# Mutating an antibody Fv against ribosomal protein uL24

Target, large ribosomal subunit protein uL24: MKSHVKKGDEVEVISGGSKGKRGKVLSVNAKKQQVVVEGARTMKKAIRRSEQNPDGGIVDQDGPIHLSNVKKLG

Starting Fv, numbered sequentially along each chain: VH: EVQLQQSGGELAKPGASVKMSCKSSGYTYTNFKIHWAKQAAGAGLEWIGYIHIKHGVEAYNAAFKGKATLAADKSSSTAYMAAAALTSEDSAVYYCARKYGGQLLYWGQGTTLTVSS VL: DVLMTQAPLTLPVSLGDQASISCRSSQALLDSGGETYLEWYLQKPGQSPALLIYKVSNRASGVPDRFSGSGSGTDFTLKISRVEAEDLGVYYCFQDFHSRYTFGGGTKLEIK

Predicted starting complex, target first:
Amino acid sequence: MKSHVKKGDEVEVISGGSKGKRGKVLSVNAKKQQVVVEGARTMKKAIRRSEQNPDGGIVDQDGPIHLSNVKKLG
Amino acid sequence: EVQLQQSGGELAKPGASVKMSCKSSGYTYTNFKIHWAKQAAGAGLEWIGYIHIKHGVEAYNAAFKGKATLAADKSSSTAYMAAAALTSEDSAVYYCARKYGGQLLYWGQGTTLTVSS
Amino acid sequence: DVLMTQAPLTLPVSLGDQASISCRSSQALLDSGGETYLEWYLQKPGQSPALLIYKVSNRASGVPDRFSGSGSGTDFTLKISRVEAEDLGVYYCFQDFHSRYTFGGGTKLEIK
């Protein structure tokens, strides 16, 4: 499976709900044809209270979008 | 609760280098970015860039490319900003900040850099 | 880069006055899902900046309802209905929609 972008590339989202956003590629999953782009798809993640995370709570993280939804800049 | 603790103030001569730190505590979770901003005396806030703690990906304001270098230590949830070839124009308070809920909600206390001959 | 232009640079007021601060972006901050990525921060004297308003008009937790944000497209406004002493400081607008995040130049709210 091939990908037209790699980690660290600057990309623009060209389709979907975040069309027009620009950001850096954080990771690529070529097998799933997915890419994580900084700021393109913000998802909530629950962090359960534990010894390692005593406060717990809800945090934001960047979630995957399809590789066809991005184009490489420059 | 997330807290950002920045390293102590720095006094430097022109031409020197500096490295300052921003330690995030309250979570072992590392899937977040640390943003950096500069505020010179009597001036406004200027975005420098970010580094993603987990992924190590850096992004910079073009005005700071070649001046600032961002780094992270994932195991300690610490971000670093280094600057070289210092001039008096680099004298400022430097802040780190972290997003929560899509906003820069958590800010460090600032690190004052003074560059004087 | 997206330029963020604030006016006025300095806003002298009397306590109890209404204050109005404008912010203009050189590009739209709206995504295709209808969200606009415009925030306001307040930096009180001697303190770090703190979030005041996000997504144009939403007050952050603990922010009094005398603060309101409005605007669309490239034109945004922060209003304070009755200025109190704890509102003094420098107000910044901020965009995080485009890849090069930017602050406005700041507006200092001060007593006449």
């Amino acid at each position: 499976m091939k990908s037209h972008v790699k980690k660290g590339d600057e990309v623009e989202v060209i389709s979907g709900g975040s069309k027009g956003k620009r950001g850096k590629v954080l990771s690529v999953n070529a097998k799933k044809q997915q890419v994580v782009v900084e700021g393109a798809r913000t998802m909530k993640k629950a962090i359960r209270r534990s010894e390692q995370n005593p406060d717990g709570g809800i945090v934001d993280q960047d979630g995957p979008i399809h590789l066809s939804n991005v184009k490489k800049l420059g | 609760e997330v807290q950002l603790q920045q390293s102590g103030g720095e006094l430097a001569k022109p031409g020197a280098s500096v490295k300052m730190s921003c330690k995030s505590s309250g979570y072992t979770y590392t899937n977040f970015k640390i943003h950096w901003a500069k505020q010179a005396a009597g001036a406004g806030l200027e975005w420098i860039g970010y580094i993603h703690i987990k992924h190590g990906v850096e992004a910079y304001n073009a005005a700071f490319k070649g001046k600032a270098t961002l780094a992270a230590d994932k195991s300690s949830s610490t971000a670093y900003m280094a600057a070289a070839a210092l001039t008096s124009e680099d004298s400022a308070v430097y802040y780190c900040a972290r997003k929560y809920g899509g906003q820069l909600l958590y800010w460090g206390q600032g690190t004052t850099l003074t560059v004087s001959s | 880069d997206v330029l963020m232009t604030q006016a006025p640079l300095t806003l002298p007021v009397s306590l109890g006055d209404q204050a109005s601060i404008s912010c203009r972006s050189s590009q739209a901050l709206l995504d295709s899902g209808g969200e606009t990525y415009l925030e306001w921060y307040l930096q009180k004297p001697g303190q770090s900046p703190a979030l005041l308003i996000y997504k144009v008009s939403n007050r952050a937790s603990g922010v009094p309802d005398r603060f309101s944000g409005s605007g669309s497209g490239t034109d945004f406004t922060l209003k304070i209905s009755r200025v109190e002493a704890e509102d003094l400081g420098v107000y910044y607008c901020f965009q995080d929609f485009h890849s090069r995040y930017t602050f406005g130049g700041g507006t200092k709210l001060e007593i006449k």

Every structure and binding outcome described here was predicted by computation, and none rested on an experimental measurement.

## 1. Light-chain Ser99 to Trp and Tyr101 to His

In the starting design, the first incumbent, light-chain Ser99 hydrogen-bonded to target Glu10 and lay against Arg22, while light-chain Tyr101 hydrogen-bonded to target Glu38. With both replaced, predicted affinity fell.

The tryptophan covered target Glu10 and Arg22 through Lys24, keeping the Glu10 bond and adding a backbone bond to Arg22. The histidine hardly reached target Glu38, a loss that may have outweighed those gains.

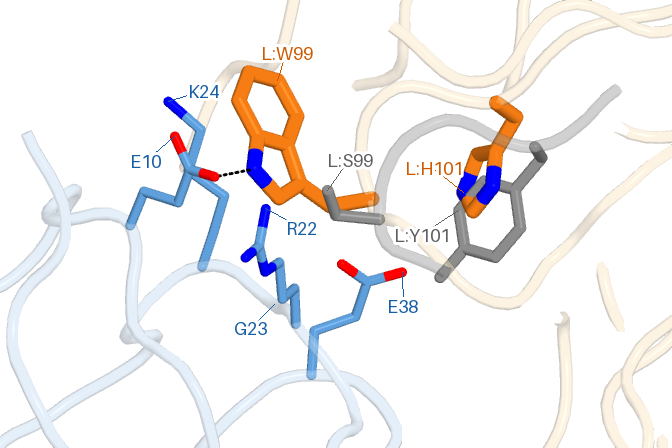
Light-chain Ser99 to Trp and Tyr101 to His, old side chains gray and new ones orange, with target Glu10, Arg22 and Glu38 in blue. Dashes in these pictures mark polar contacts in a single prediction; the discussion ignores those that don't recur across predictions.

## 2. Heavy-chain Tyr27 to Asn and Tyr100 to Gly

Both tyrosines rested on target Val59. Heavy-chain Tyr27 also hydrogen-bonded to the target backbone at Gly56, and heavy-chain Tyr100 did so at Ile58. The pair of mutations was predicted to weaken binding.

The asparagine found no lasting partner, and the glycine only grazed target Asp60. Uncovering a hydrophobic patch probably hurt, although the cost of each tyrosine could not be separated.

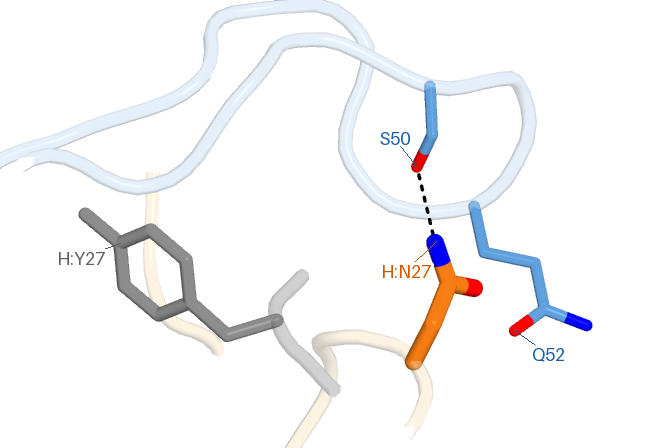
Heavy-chain Tyr27 to Asn near target Ser50 and Gln52, with the old binder overlaid on the new pose.

## 3. Heavy-chain Tyr100 to Lys and light-chain Tyr101 to Phe

Heavy-chain Tyr100 lay against target Ile58 and Val59, and light-chain Tyr101 bonded to target Glu38. This candidate was expected to be a weaker binder.

Neither new residue held a steady contact. Lysine was probably a poor substitute for a ring on a hydrophobic surface, and phenylalanine lacked the hydroxyl needed to bond to the glutamate.

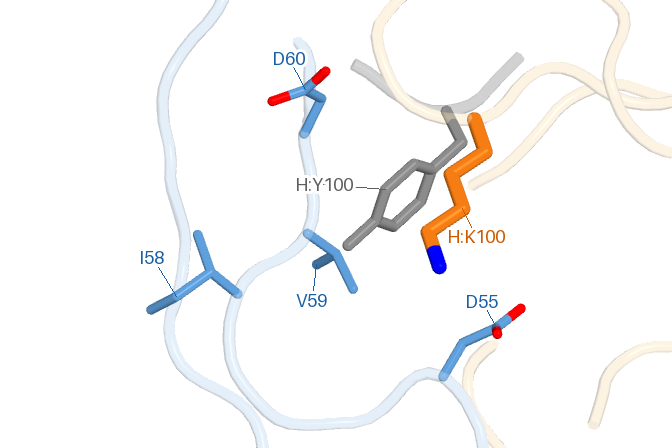
Heavy-chain Tyr100 to Lys, with target Ile58, Val59 and Asp60.

## 4. Heavy-chain Gly26 to Lys and Glu58 to Trp

Heavy-chain Gly26 had no stable target contact, and heavy-chain Glu58 only brushed target Lys24. Predicted affinity fell relative to the incumbent.

The new lysine barely reached target Asp55, and the tryptophan remained marginal at Lys24. Light-chain Ser99 even gained a backbone bond to target Arg22, so the contacts did not explain the decline.

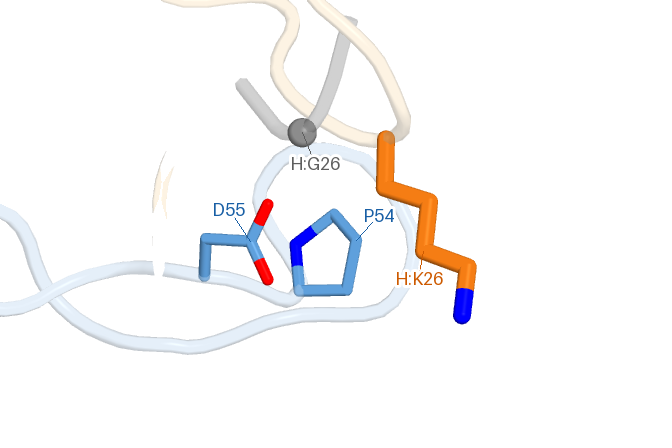
Heavy-chain Gly26 to Lys, with target Pro54 and Asp55.

## 5. Light-chain His98 to Tyr and Ser99 to Asp

In CDR-L3, light-chain His98 made no lasting contact, while its neighbour Ser99 hydrogen-bonded to target Glu10. Together the mutations were predicted to weaken binding.

Both new residues lay against target Arg22, but the aspartate also sat close to Glu10. Exchanging a hydrogen bond for repulsion between two carboxylates was the likely problem.

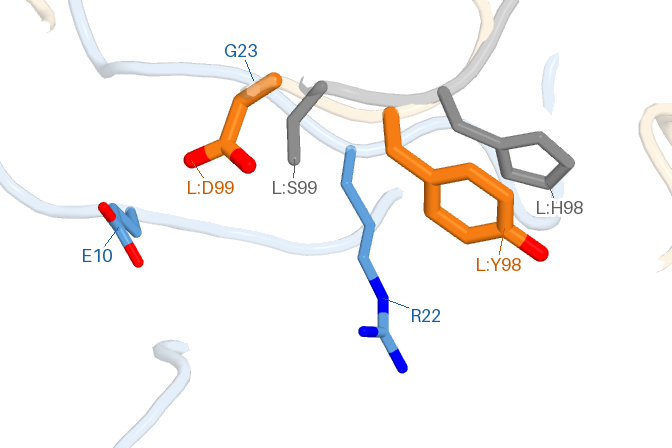
Light-chain His98 to Tyr and Ser99 to Asp, with target Glu10, Arg22 and Gly23.

## 6. Heavy-chain Gly26 to Ala and light-chain Ser32 to Asn

Heavy-chain Gly26 had no steady partner, whereas light-chain Ser32, in CDR-L1, hydrogen-bonded to the backbone of target Gly16 and Gly17. Predicted affinity stayed about level, and the incumbent was retained.

The alanine skimmed target Gln52 and Asn53, and the asparagine kept the bond to Gly16. Another small polar side chain seemed acceptable beside this target loop.

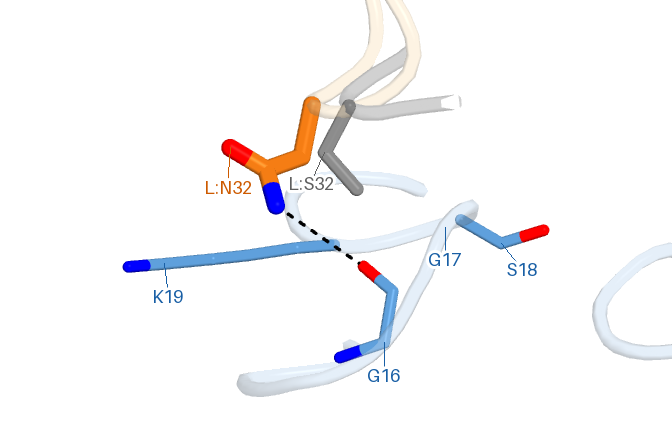
Light-chain Ser32 to Asn beside target Gly16 through Lys19.

## 7. Light-chain Asp31 to Tyr and Tyr37 to Phe

Light-chain Asp31 grazed target Gly17, and light-chain Tyr37 leaned on target Lys21. The result was expected to be a weaker binder.

The new tyrosine settled on target Gly20 and Lys21, while the phenylalanine scarcely touched Lys21. Light-chain Ser32 and Gly33 lost their bonds to the target's Gly16–Gly17 backbone. The bulky ring may have unseated CDR-L1, outweighing new contacts from CDR-L3.

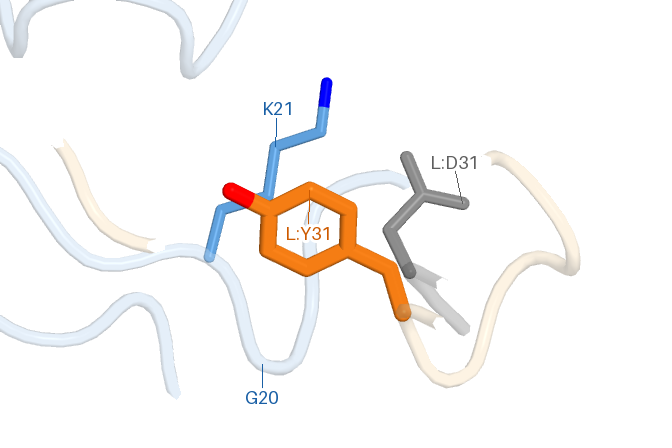
Light-chain Asp31 to Tyr near target Gly20 and Lys21, with the old binder overlaid on the new pose.

## 8. Heavy-chain Tyr29 to Leu and Gly101 to Leu

Heavy-chain Tyr29 nestled against target Lys45, Ile47 and Val59 and hydrogen-bonded to Gln61. The backbone of heavy-chain Gly101 bonded to target Asp60. With leucine at both sites, predicted affinity fell.

Heavy-chain Leu101 kept its backbone bond and added contact with target Ile58, but heavy-chain Leu29 reached only target Ile47. The tyrosine's breadth and hydroxyl were probably missed.

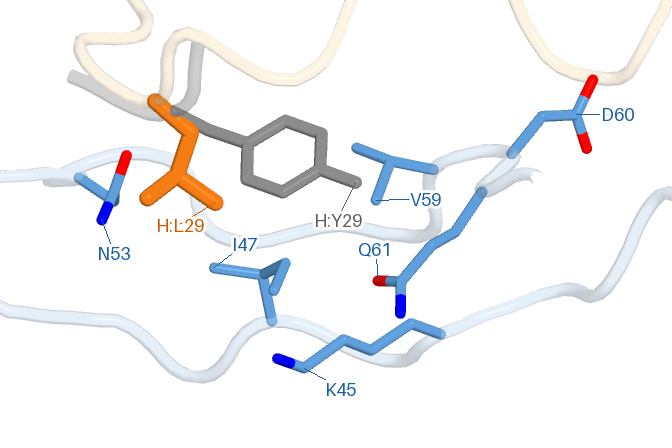
Heavy-chain Tyr29 to Leu, with target Lys45, Ile47, Val59 and Gln61.

## 9. Heavy-chain Lys33 to Phe and light-chain Ser99 to Ile

Heavy-chain Lys33, in CDR-H1, formed a salt bridge with target Glu38. Light-chain Ser99 bonded to target Glu10 and touched Arg22. Predicted affinity rose, and this candidate became the incumbent, carrying both mutations forward.

The phenylalanine lay against target Leu26 and Glu38, and that glutamate gained a hydrogen bond from heavy-chain Tyr50. The isoleucine spanned target Glu10 and Arg22 through Lys24, pairing its backbone with that of Arg22. Broader nonpolar packing plausibly repaid the lost polar bonds, though neither mutation could be credited alone.

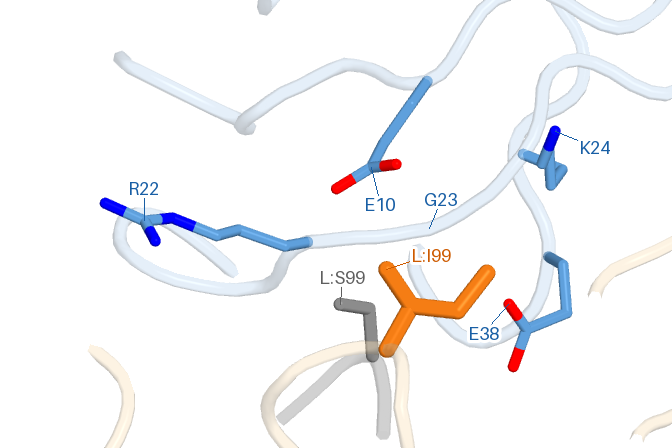
Light-chain Ser99 to Ile, with target Glu10 and Arg22 through Lys24.

## 10. Light-chain Asp96 to Glu and Tyr101 to Trp

In the new incumbent, the backbone of light-chain Asp96 bonded to target Lys21, and light-chain Tyr101 hydrogen-bonded to both target Lys21 and Glu38. These mutations were predicted to weaken binding.

The glutamate preserved the backbone bond, but the tryptophan made neither of the tyrosine's bonds and only brushed target Glu38. A larger ring apparently could not replace a well-placed hydroxyl.

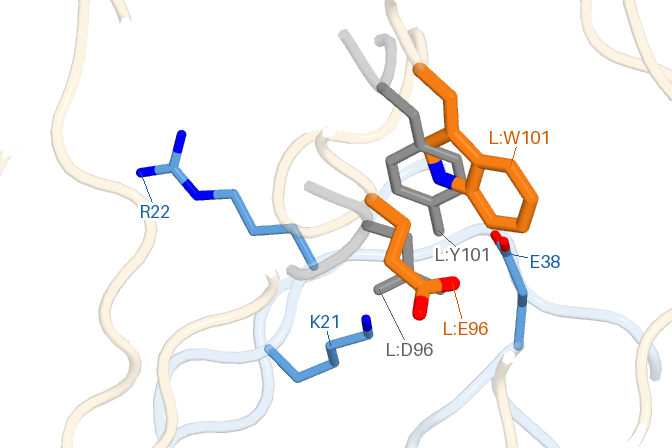
Light-chain Asp96 to Glu and Tyr101 to Trp, with target Lys21, Arg22 and Glu38.

## 11. Heavy-chain Gly102 to Gln and light-chain Tyr37 to Phe

Heavy-chain Gly102, in CDR-H3, now had no steady contact, and light-chain Tyr37 just grazed target Gly39. The candidate was expected to be a stronger binder and took over as the incumbent, with both mutations kept.

The glutamine lightly touched target Gly39 and Thr42, and the phenylalanine remained marginal, so direct contacts explained little. The benefit may have been indirect, since light-chain Ser32 gained hydrogen bonds to the backbone of target Gly16, Gly17 and Lys19.

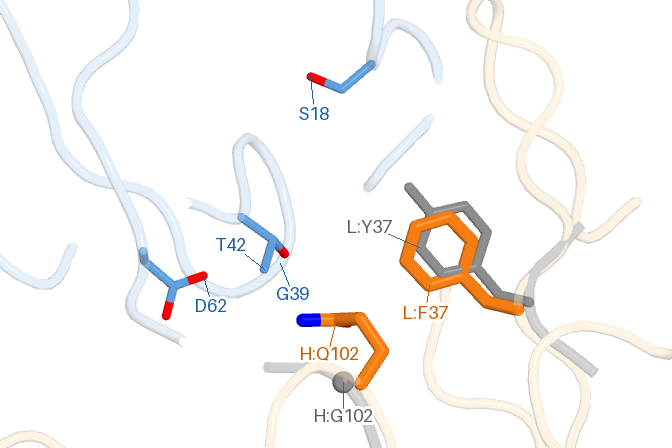
Heavy-chain Gly102 to Gln and light-chain Tyr37 to Phe, with target Ser18, Gly39, Thr42 and Asp62.

## 12. Heavy-chain Val57 to Ile and light-chain Ile99 to Thr

Heavy-chain Val57, in CDR-H2, touched target Lys7, Lys24 and Leu26. Light-chain Ile99 covered target Glu10, Arg22 and Gly23. Predicted affinity fell sharply.

Heavy-chain Ile57 kept the valine's partners. The threonine retained the backbone pairing and added hydrogen bonds to target Arg22, Gly23 and Glu38, but lost the isoleucine's packing. Extra polar bonds, which must compete with water, seemed a poor exchange for that cover.

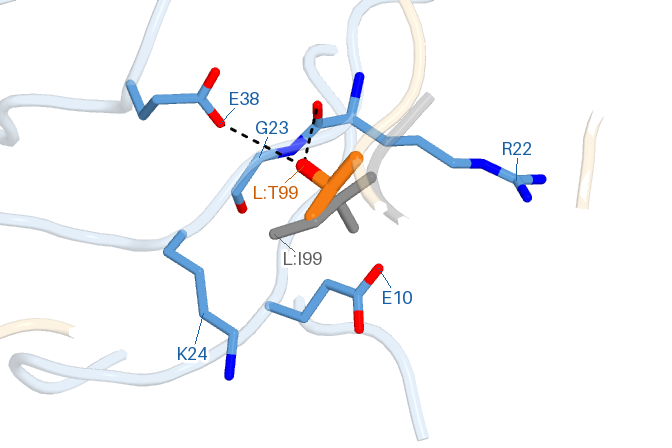
Light-chain Ile99 to Thr, with target Glu10, Arg22, Gly23 and Glu38.

## 13. Light-chain Asp31 to Ser and Ile99 to Thr

Light-chain Asp31 rested on target Ser18, and light-chain Ile99 on target Glu10, Arg22 and Gly23. This combination was predicted to weaken binding.

The serine kept its contact and added a bond to the backbone of target Gly17, while the threonine again failed to pack. Threonine was thus the common suspect, and the steeper fall in candidate 12 may have reflected its different partner mutation.

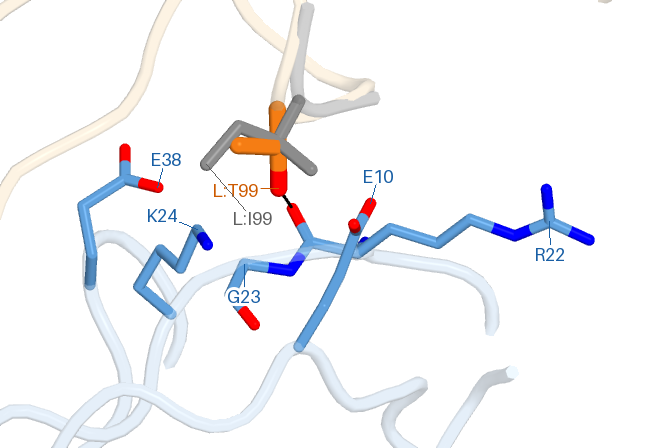
Light-chain Ile99 to Thr beside target Glu10 and Arg22 through Lys24.

## 14. Heavy-chain Tyr29 to His and Ala59 to His

Heavy-chain Tyr29 engaged target Lys45, Ile47, Val59 and Gln61, while heavy-chain Ala59 sat against target Lys24. The double histidine variant was expected to be a much weaker binder.

Like leucine before it, heavy-chain His29 reached only target Ile47, which probably accounted for part of the loss. Heavy-chain His59 still touched target Lys24, but light-chain Phe97 and Ile99 lost their backbone bonds to target Arg22, perhaps through crowding along that strand.

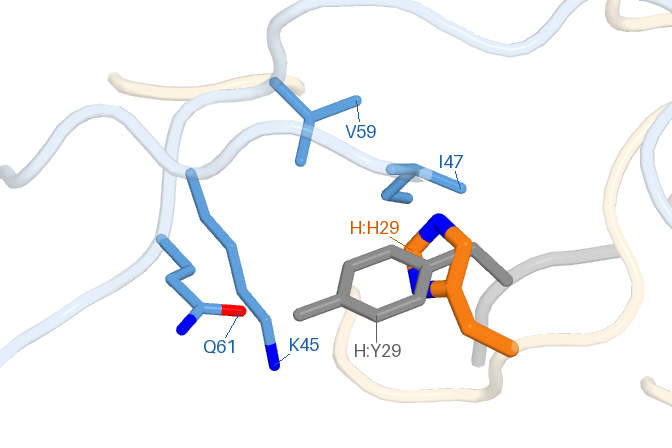
Heavy-chain Tyr29 to His, with target Lys45, Ile47, Val59 and Gln61.

## 15. Light-chain Ser32 to Tyr and Tyr101 to Leu

Light-chain Ser32 bonded to the backbone of target Gly16, Gly17 and Lys19, and light-chain Tyr101 to target Lys21 and Glu38. A large fall in predicted affinity followed.

The new tyrosine lay on target Gly17 and Lys19 with a backbone bond to Gly17, but lacked the serine's side-chain bonds. The leucine made no lasting contact. Disturbing both polar sites at once probably explained the size of the drop.

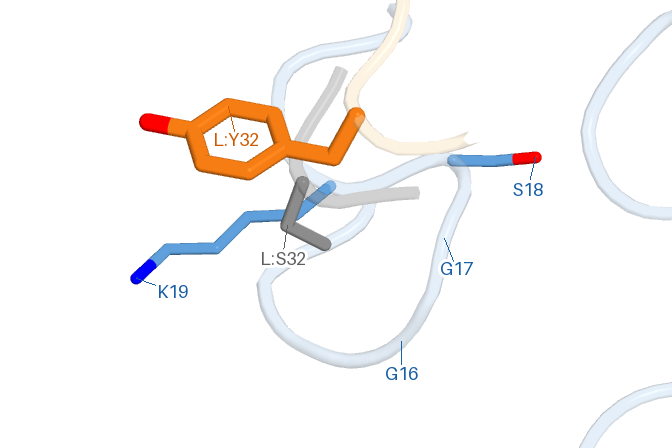
Light-chain Ser32 to Tyr beside target Gly16 through Lys19.

## 16. Heavy-chain Phe33 to Gln and light-chain Ile99 to Ser

Heavy-chain Phe33 pressed against target Leu26 and Glu38, and light-chain Ile99 against target Glu10, Arg22 and Gly23. Making both polar was predicted to weaken binding.

The glutamine bonded to target Asp62 but left Leu26. The serine recovered its bond to target Glu10 but lost both packing and backbone pairing with Arg22. Once more, hydrogen bonds appeared to be worth less than nonpolar contact at these positions.

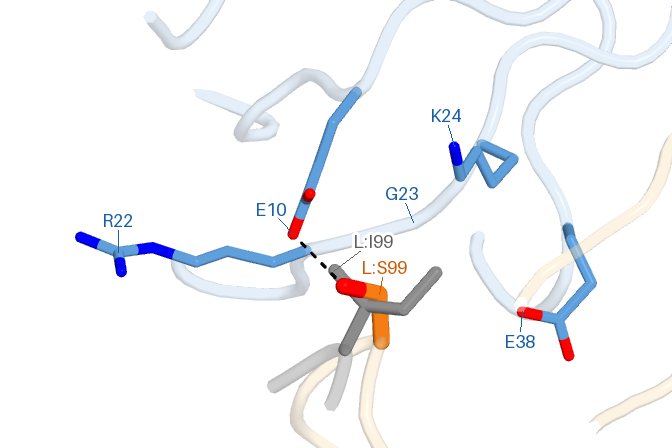
Light-chain Ile99 to Ser, with target Glu10, Arg22 and Gly23.

## 17. Heavy-chain Gly26 to Ser and light-chain Ile99 to Tyr

Heavy-chain Gly26 brushed target Gln52, while light-chain Ile99 combined its packing with a backbone bond to target Arg22. For this candidate, predicted affinity fell.

The serine gained a hydrogen bond to target Asp55, and the tyrosine touched Glu10, Arg22 and Lys24. However, light-chain residues 97 and 99 lost their backbone pairing with target Arg22, and light-chain Arg100 lost its salt bridge to target Glu10. The ring may have been too bulky for CDR-L3 to keep its seating.

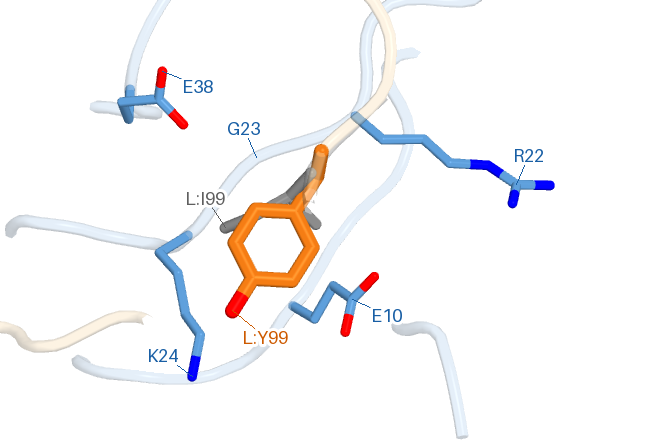
Light-chain Ile99 to Tyr, with target Glu10, Arg22 and Lys24.

## 18. Heavy-chain Phe33 to Tyr and light-chain Ile99 to Leu

Heavy-chain Phe33 covered target Leu26 and Glu38, and light-chain Ile99 lay over target Glu10, Arg22 and Gly23. Predicted affinity was essentially unchanged, so the incumbent stayed.

The tyrosine kept the ring's contacts and added a bond to target Asp62. The leucine touched target Glu10, Gly23 and Lys24 and preserved the backbone pairing with Arg22. Conserving aromatic character at one site and aliphatic character at the other seemed sufficient.

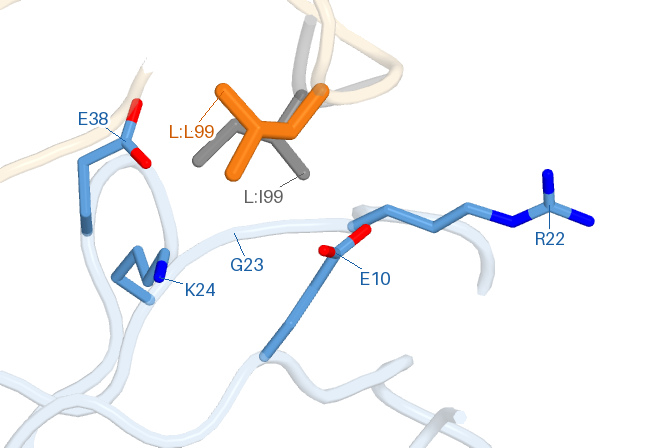
Light-chain Ile99 to Leu, with target Glu10 and Arg22 through Lys24.

## The final design and what the target favored

Candidate 11 was the best overall and was expected to be a far stronger binder than the start, although its modelled interface was only moderately confident. It carried heavy-chain Lys33 to Phe and Gly102 to Gln, with light-chain Tyr37 to Phe and Ser99 to Ile.

Final sequence: VH: EVQLQQSGGELAKPGASVKMSCKSSGYTYTNFFIHWAKQAAGAGLEWIGYIHIKHGVEAYNAAFKGKATLAADKSSSTAYMAAAALTSEDSAVYYCARKYGQQLLYWGQGTTLTVSS VL: DVLMTQAPLTLPVSLGDQASISCRSSQALLDSGGETFLEWYLQKPGQSPALLIYKVSNRASGVPDRFSGSGSGTDFTLKISRVEAEDLGVYYCFQDFHIRYTFGGGTKLEIK

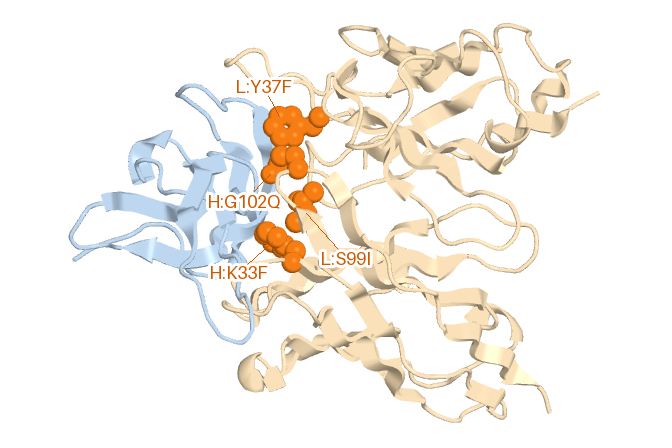
The final complex, with the target pale blue, the binder pale orange and the side chains that differ from the start as orange spheres.

Because mutations always came in pairs, preferences at single positions remained inferences. The predictions favored a branched hydrophobic residue, isoleucine or leucine, at light-chain 99, with CDR-L3 paired to the backbone of target Arg22. They also favored phenylalanine or tyrosine at heavy-chain 33, over target Leu26 and Glu38. Nearby, heavy-chain Tyr50, His52, His55, Val57 and Ala59 covered the target strand around Lys24 and Leu26.

Tyrosines that combined packing with hydrogen bonding were best kept: light-chain Tyr101 at target Lys21 and Glu38, heavy-chain Tyr29 at target Lys45, Ile47, Val59 and Gln61, and heavy-chain Tyr100 at target Ile58 and Val59. A small polar residue at light-chain 32 suited the target's Gly16–Lys19 loop. Heavy-chain Gln102 and light-chain Phe37 were favored together, despite little direct contact.

The predictions disfavored candidates with small polar, acidic or aromatic residues at light-chain 99, bulky rings at light-chain 31 or 32, or replacements for those anchoring tyrosines. At light-chain 99 and heavy-chain 33 especially, they favored keeping nonpolar packing over trading it for new hydrogen bonds.